A cysteine followed by two prolines marks the site on this target, a thioredoxin family protein from a Chloroflexota bacterium.

Target sequence: MEQHMIELQILSTPDCPPCEIAMRIAQKLQGEFPDLSIEKIDMIEHPEVSVQYRIFSAPGVVINGKLEFVGAPKEKQLREKLRQIVTSAGA

Starting nanobody: EVQLVESGGGLVQPGGSLRLSCVGSGRFTSSDYLGWYRQAPGQEPEFLARIYSSGTTKYADSVKGRFTISRDLAKSTVYLQMDYLKPEDTAVYYCNAFFTRTGRIAWGQGTQVTVSS

Computed backbone of the complex, before any changes:
Amino acid sequence: MEQHMIELQILSTPDCPPCEIAMRIAQKLQGEFPDLSIEKIDMIEHPEVSVQYRIFSAPGVVINGKLEFVGAPKEKQLREKLRQIVTSAGA
Amino acid sequence: EVQLVESGGGLVQPGGSLRLSCVGSGRFTSSDYLGWYRQAPGQEPEFLARIYSSGTTKYADSVKGRFTISRDLAKSTVYLQMDYLKPEDTAVYYCNAFFTRTGRIAWGQGTQVTVSS
Repeated sequence: MEQHMIELQILSTPDCPPCEIAMRIAQKLQGEFPDLSIEKIDMIEHPEVSVQYRIFSAPGVVINGKLEFVGAPKEKQLREKLRQIVTSAGA
Repeated sequence: EVQLVESGGGLVQPGGSLRLSCVGSGRFTSSDYLGWYRQAPGQEPEFLARIYSSGTTKYADSVKGRFTISRDLAKSTVYLQMDYLKPEDTAVYYCNAFFTRTGRIAWGQGTQVTVSS
């Protein structure tokens, strides 16, 4: 097992422009992080998720089970977080 | 920032009824999603009911037929009518709201419901 998957979940609601921005940023970064897996979770359809993370705003960006951002992150901020996770998970 | 405040909890005998209210400090609109959850000590939170922006409702199987969610947008209030209460319904009950206009999600502090003889 040479690499670790990075599981990124976008906690979203219907008709959420910031959720779409977060999704596009994450998809763009897949080119830099080939082990990045992206999943969109509709919090209206899966309400338990909003309780689990106690989120106060959409979108939520959960990476490997940890809520890392609330709101659409800047591309630079998400890239830096992913780099930190890759470095930590490489051990 | 909208705050949610639950009320109407208390001690009730098995088979009894309670009506919970949740008042928002700001207005709810017909485009907002309003719902109820509960959590018993040491348990995961459980979804109970939601009113969707369409006005359609959804219930967890555990409460379907016994609980009824409703809203009064003019009073910025969401209700949970709970009938045929069982000891298993003992929990802290929370309301929540998804505000589609702002993307914000609000949770109340909870109200205790205890079903015991």

All structures and outcomes here come from computation, not experiment. Numbering runs sequentially along each chain, without an antibody scheme. Initially, the binder's CDR3 lies along target residues 55 to 58, CDR1 and CDR2 meet target Ile44, and the framework covers target Pro47 and Val51. Each trial starts from the best design so far, the template.

Trial 1 changes phenylalanine 98 to tyrosine in CDR3, and due to this mutation the predicted interaction is reinforced. The phenylalanine rests against target Thr13, Met43, Ile44 and Ser50. Tyrosine sits against Thr13, Pro14 and Ile44 and hydrogen-bonds to Thr13, suggesting that a hydroxyl suits this partly polar patch. Although some contacts elsewhere are lost, Tyr98 is kept.

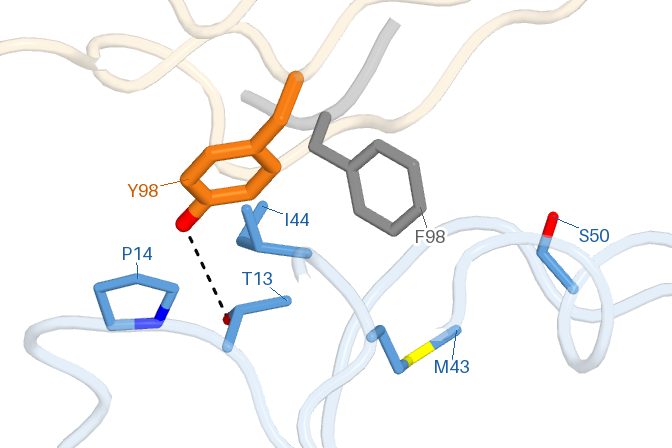
Phenylalanine 98 (gray) to tyrosine (orange), with target Thr13, Pro14, Met43, Ile44 and Ser50 in blue. In every panel, a dashed line is a polar contact in that particular model; the description keeps to bonds found in a majority of the models.

Trial 2 takes tyrosine 98 to tryptophan and glycine 103 to serine. Judged against the template, the pair confers greatly diminished predicted binding. Tyr98 has its bond to target Thr13 and Gly103 skims target residues 56 to 58, but the variant cannot be placed reliably, so no new contacts explain the loss.

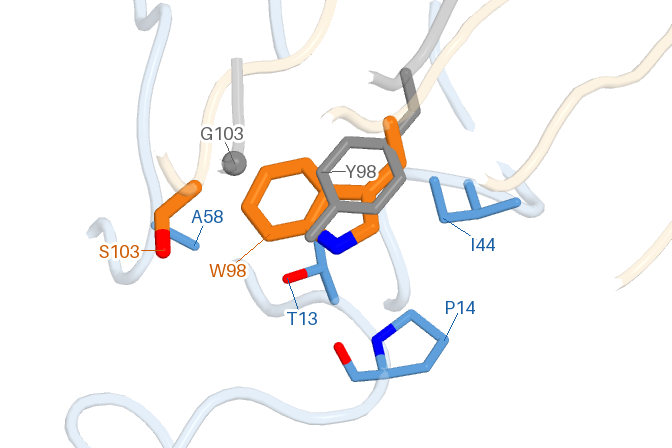
Tyrosine 98 to tryptophan and glycine 103 to serine, with target Thr13, Pro14, Ile44 and Ala58.

Trial 3 changes threonine 102 to serine and glycine 103 to tyrosine, and in their presence modelled binding appears greatly enhanced. Position 102 makes no lasting contact either way. Where glycine only skims the surface, Tyr103 lies against target Cys16, Pro17, Pro18 and Ala58, with a main-chain hydrogen bond to Ala58. Aromatic rings stack well on prolines, a plausible explanation, though neither mutation is tested alone. Both enter the template.

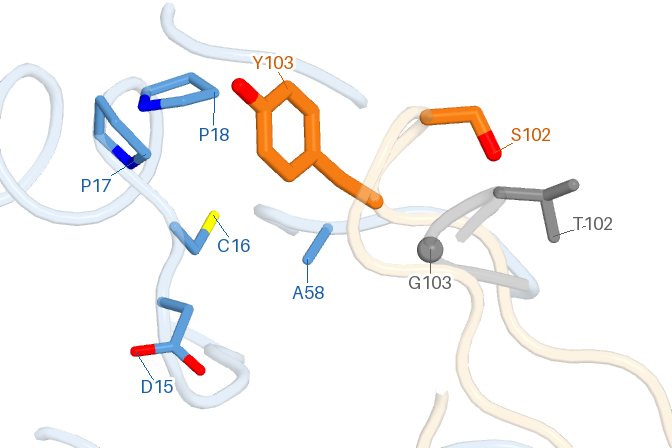
Glycine 103 to tyrosine and threonine 102 to serine, with target Cys16, Pro17, Pro18 and Ala58.

Trial 4 sets leucine 34 to histidine in CDR1 and serine 53 to glycine in CDR2 against the template, and the predicted advantage goes to the variant. Position 34 has no steady target contact before or after, and glycine gives up serine's faint touch on target Asp15. The contacts do not explain the gain, but both mutations carry forward.

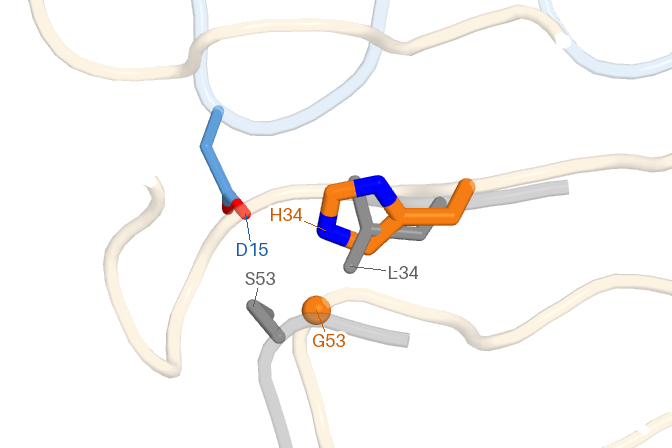
Serine 53 to glycine and leucine 34 to histidine, with target Asp15.

Trial 5 returns glycine 53 to serine and changes phenylalanine 99 to leucine in CDR3. Due to these mutations, the computed interaction is undermined. Serine again brushes target Asp15, while neither residue at 99 engages the target. This fits a preference for glycine at 53, though the leucine could equally be responsible.

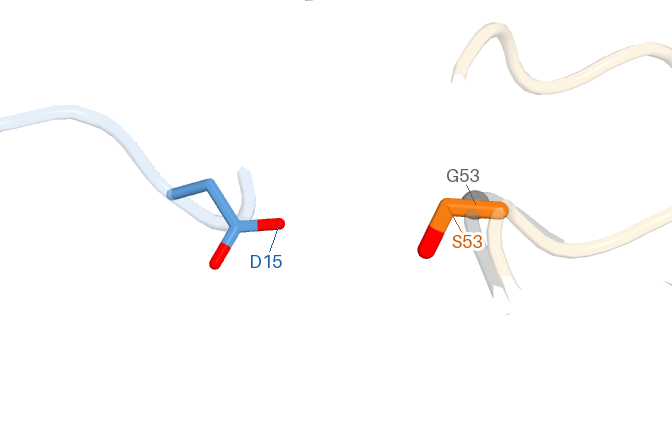
Glycine 53 to serine, with target Asp15.

Trial 6 changes tyrosine 98 to phenylalanine and tyrosine 103 to phenylalanine. Compared with the template, this confers much weaker predicted binding. Phe103 keeps the tyrosine's contacts, whereas Phe98 loses the hydrogen bonds to target Thr13 and the Pro14 backbone, along with the packing against Pro14. That points to the hydroxyl at 98 without isolating it.

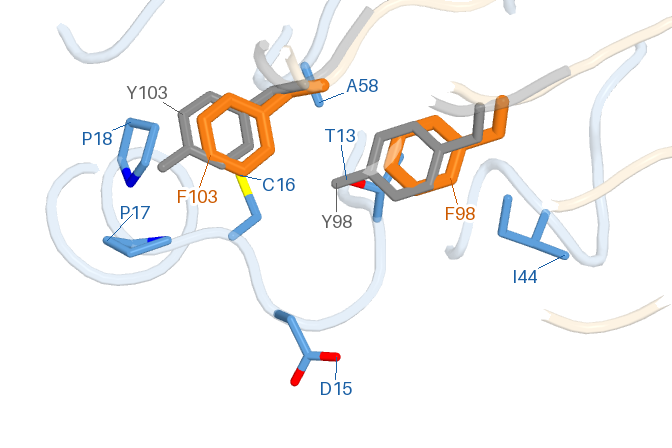
Tyrosines 98 and 103 to phenylalanine, with target Thr13, Cys16, Pro17, Pro18 and Ile44.

Trial 7 takes asparagine 96 to phenylalanine at the base of CDR3, and in its presence modelled binding appears diminished. Asparagine grazes target Pro47, and the ring finds no stable partner. In this template it may add bulk without useful packing.

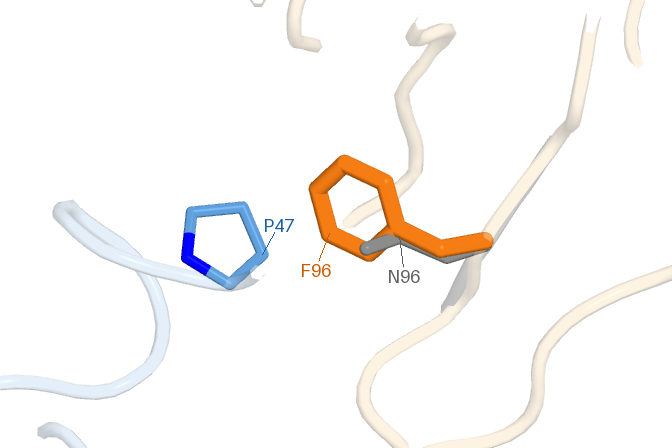
Asparagine 96 to phenylalanine, with target Pro47.

Trial 8 weighs arginine 50 to histidine in CDR2 against the template, which holds a large predicted advantage. Arginine lies against target Ile44, hydrogen-bonds to its backbone and forms a salt bridge with target Glu45. Histidine keeps only the packing, probably because it is too short and mostly uncharged.

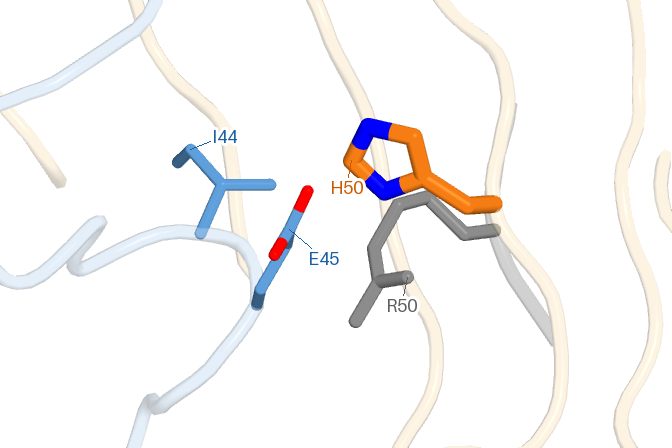
Arginine 50 to histidine, with target Ile44 and Glu45.

Trial 9 changes tyrosine 33 to phenylalanine in CDR1 and arginine 104 to lysine in CDR3, leaving the predicted interaction essentially undisturbed. Either ring covers target Pro14 and Ile44, so this hydroxyl seems dispensable here. Lysine settles against target Ser57, which arginine only grazes. The template stays.

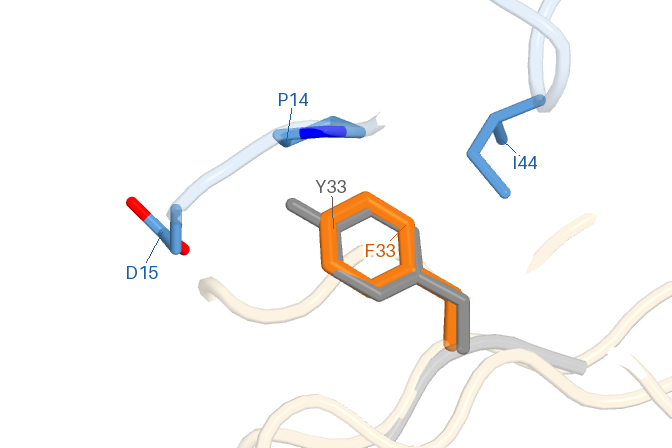
Tyrosine 33 to phenylalanine, with target Pro14, Asp15 and Ile44.

Trial 10 takes tyrosine 98 to histidine and threonine 100 to lysine. Judged against the template, these CDR3 mutations confer sharply diminished computed binding. Lysine turns a glancing contact with target Asp15 into a salt bridge and a hydrogen bond to its backbone. Histidine still bonds to target Thr13 but loses Pro14, suggesting that the Thr13 bond alone is not enough.

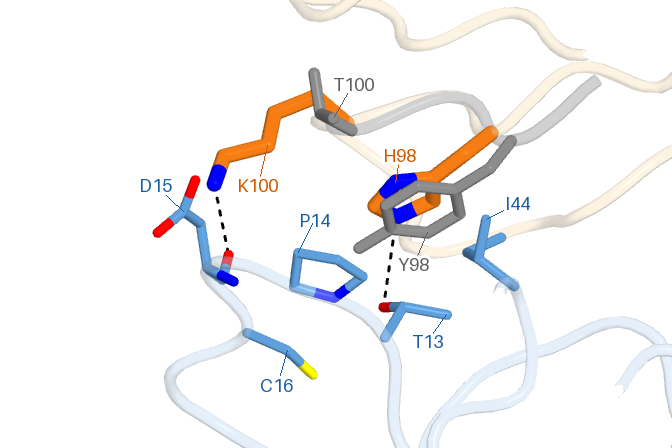
Tyrosine 98 to histidine and threonine 100 to lysine, with target Thr13, Pro14, Asp15 and Ile44.

Trial 11 pairs tyrosine 98 to histidine with threonine 100 to valine, and with both present, modelled binding appears greatly diminished. Valine, like threonine, hardly reaches target Asp15. Histidine rests on target Thr13 and Ile44 without the tyrosine's hydrogen bonds. Both histidine variants lose target Pro14, a likely shared cause, although each carries a second mutation.

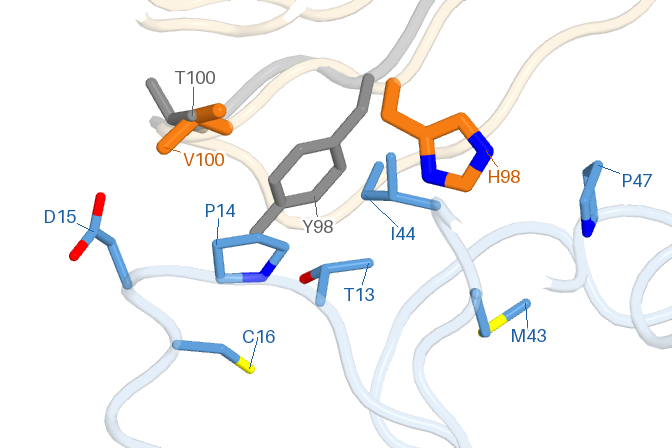
Tyrosine 98 to histidine and threonine 100 to valine, with target Thr13, Pro14, Asp15 and Ile44.

Trial 12 compares threonine 57 to leucine in CDR2 with the template, and predicted binding is about tied. Neither side chain holds a target contact, which fits the result. The threonine stays.

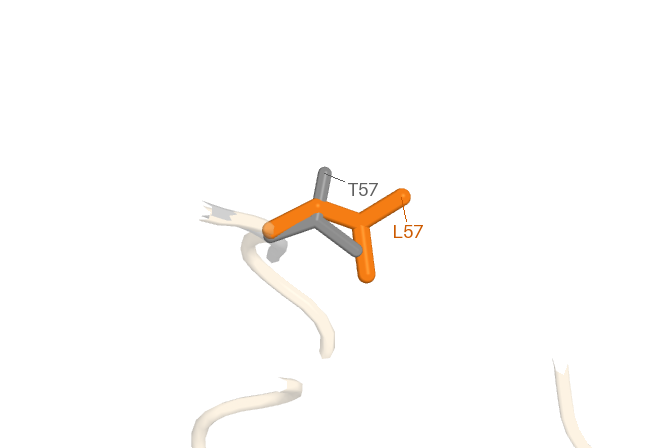
Threonine 57 to leucine, with no target residue near enough to draw.

Trial 13 changes serine 31 to asparagine in CDR1, and the computed interaction is essentially undisturbed. One small polar residue replaces another, neither engaging the target, and the template is retained.

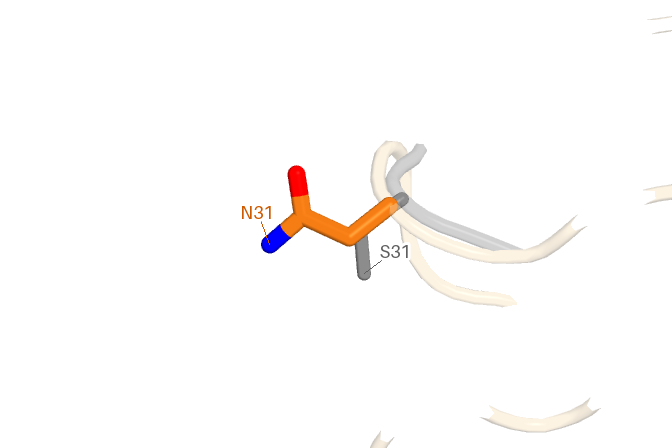
Serine 31 to asparagine, with no target residue near enough to draw.

Trial 14 combines tyrosine 52 to aspartate in CDR2 with asparagine 96 to phenylalanine. Relative to the template, the pair confers improved predicted binding. Position 52 gives up its hydrogen bond to target Glu45, while position 96 trades a graze of target Pro47 for packing against target Ile44. Binder Tyr37 also gains a hold on Ile44 as binder Arg50 releases it. Since Phe96 alone is unfavorable in trial 7, the change at 52 may let the ring find its seat, though Asp52 is never tested alone. Both are kept.

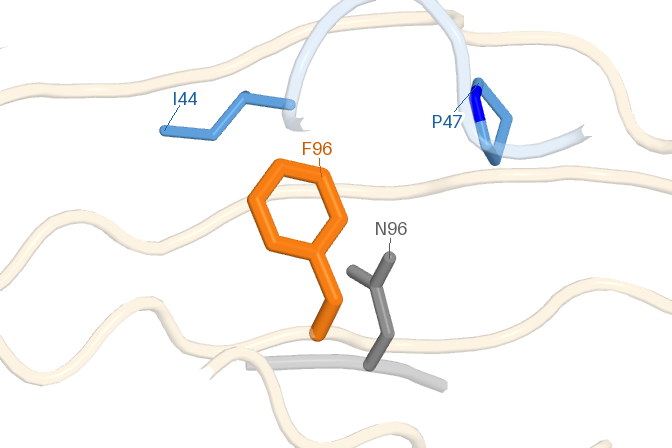
Asparagine 96 to phenylalanine, with target Ile44 and Pro47.

Trial 15 takes tyrosine 33 to leucine and, in CDR3, isoleucine 105 to methionine. In their presence, modelled binding appears diminished. Leucine scarcely reaches target Pro14 and Ile44 and lacks the hydrogen bond that tyrosine now makes to target Asp15. Methionine keeps target Met43, Ile44 and the main-chain bond to Phe56, but loses Thr13. Either loss of fit could be responsible.

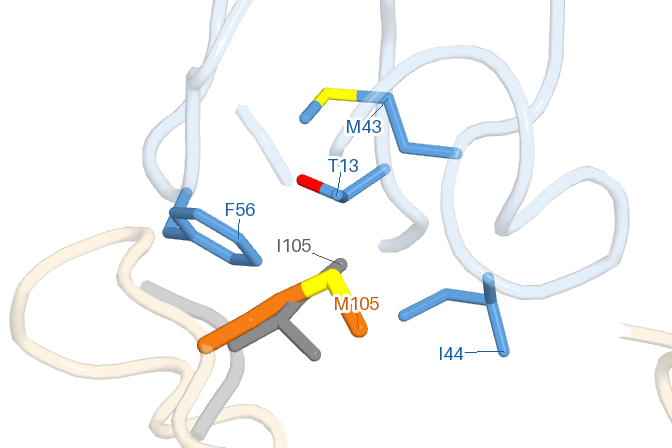
Isoleucine 105 to methionine, with target Thr13, Met43, Ile44 and Phe56.

Trial 16 reverts phenylalanine 96 to asparagine and serine 102 to threonine, and the predicted advantage goes to the template. Position 102 still makes no lasting contact. Asparagine loses the ring's packing against target Ile44, and binder Tyr37 stops packing there too, consistent with Phe96 being useful alongside Asp52.

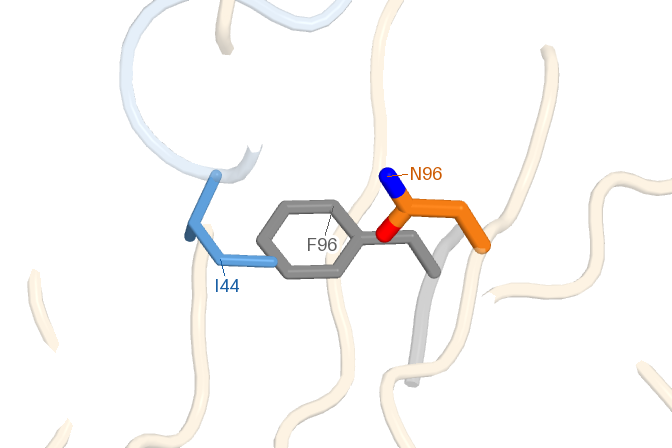
Phenylalanine 96 to asparagine, with target Ile44.

Trial 17 changes isoleucine 105 to aspartate, and due to this mutation the predicted interaction is undermined. Isoleucine nestles among target Thr13, Met43 and Ile44. Aspartate instead hydrogen-bonds to target Phe56 and Ser57, the binder shifts, and its Tyr33 loses target Pro14 and Asp15. A charge probably suits that largely nonpolar patch poorly.

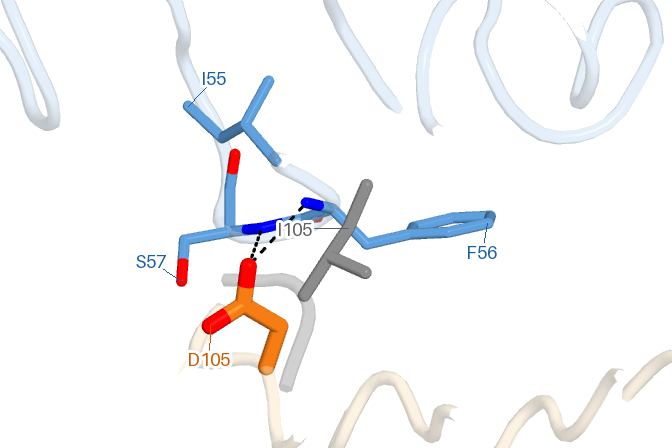
Isoleucine 105 to aspartate, with the old binder laid onto the new pose beside target Ile55, Phe56 and Ser57.

The best design is that of trial 14, carrying His34, Asp52, Gly53, Phe96, Tyr98, Ser102 and Tyr103. Its predicted binding is far better than the start's, and its interface is modelled with confidence.

Final sequence: EVQLVESGGGLVQPGGSLRLSCVGSGRFTSSDYHGWYRQAPGQEPEFLARIDGSGTTKYADSVKGRFTISRDLAKSTVYLQMDYLKPEDTAVYYCFAYFTRSYRIAWGQGTQVTVSS

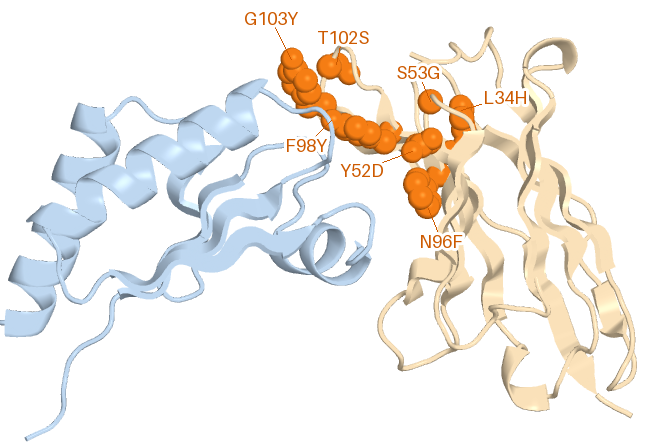
The final complex, target pale blue and binder pale orange, with side chains that differ from the start as orange spheres.

The predictions favor a binder that surrounds target Ile44 with aromatic and aliphatic side chains, here Tyr33, Tyr37, Phe47, Phe96, Tyr98 and Ile105. Position 98 does best as tyrosine, which hydrogen-bonds to both target Thr13 and the Pro14 backbone. The favored designs also lay an aromatic ring at 103 over the target's cysteine and prolines, pair Arg50 with target Glu45, and make main-chain bonds from 103 and 105 to target Ala58 and Phe56. Phenylalanine appears tolerated at 33, whereas at 96 it is favored only together with Asp52. The predictions argue against replacing Tyr98, shortening Arg50 to histidine or putting aspartate at 105, even when the variant gains polar contacts.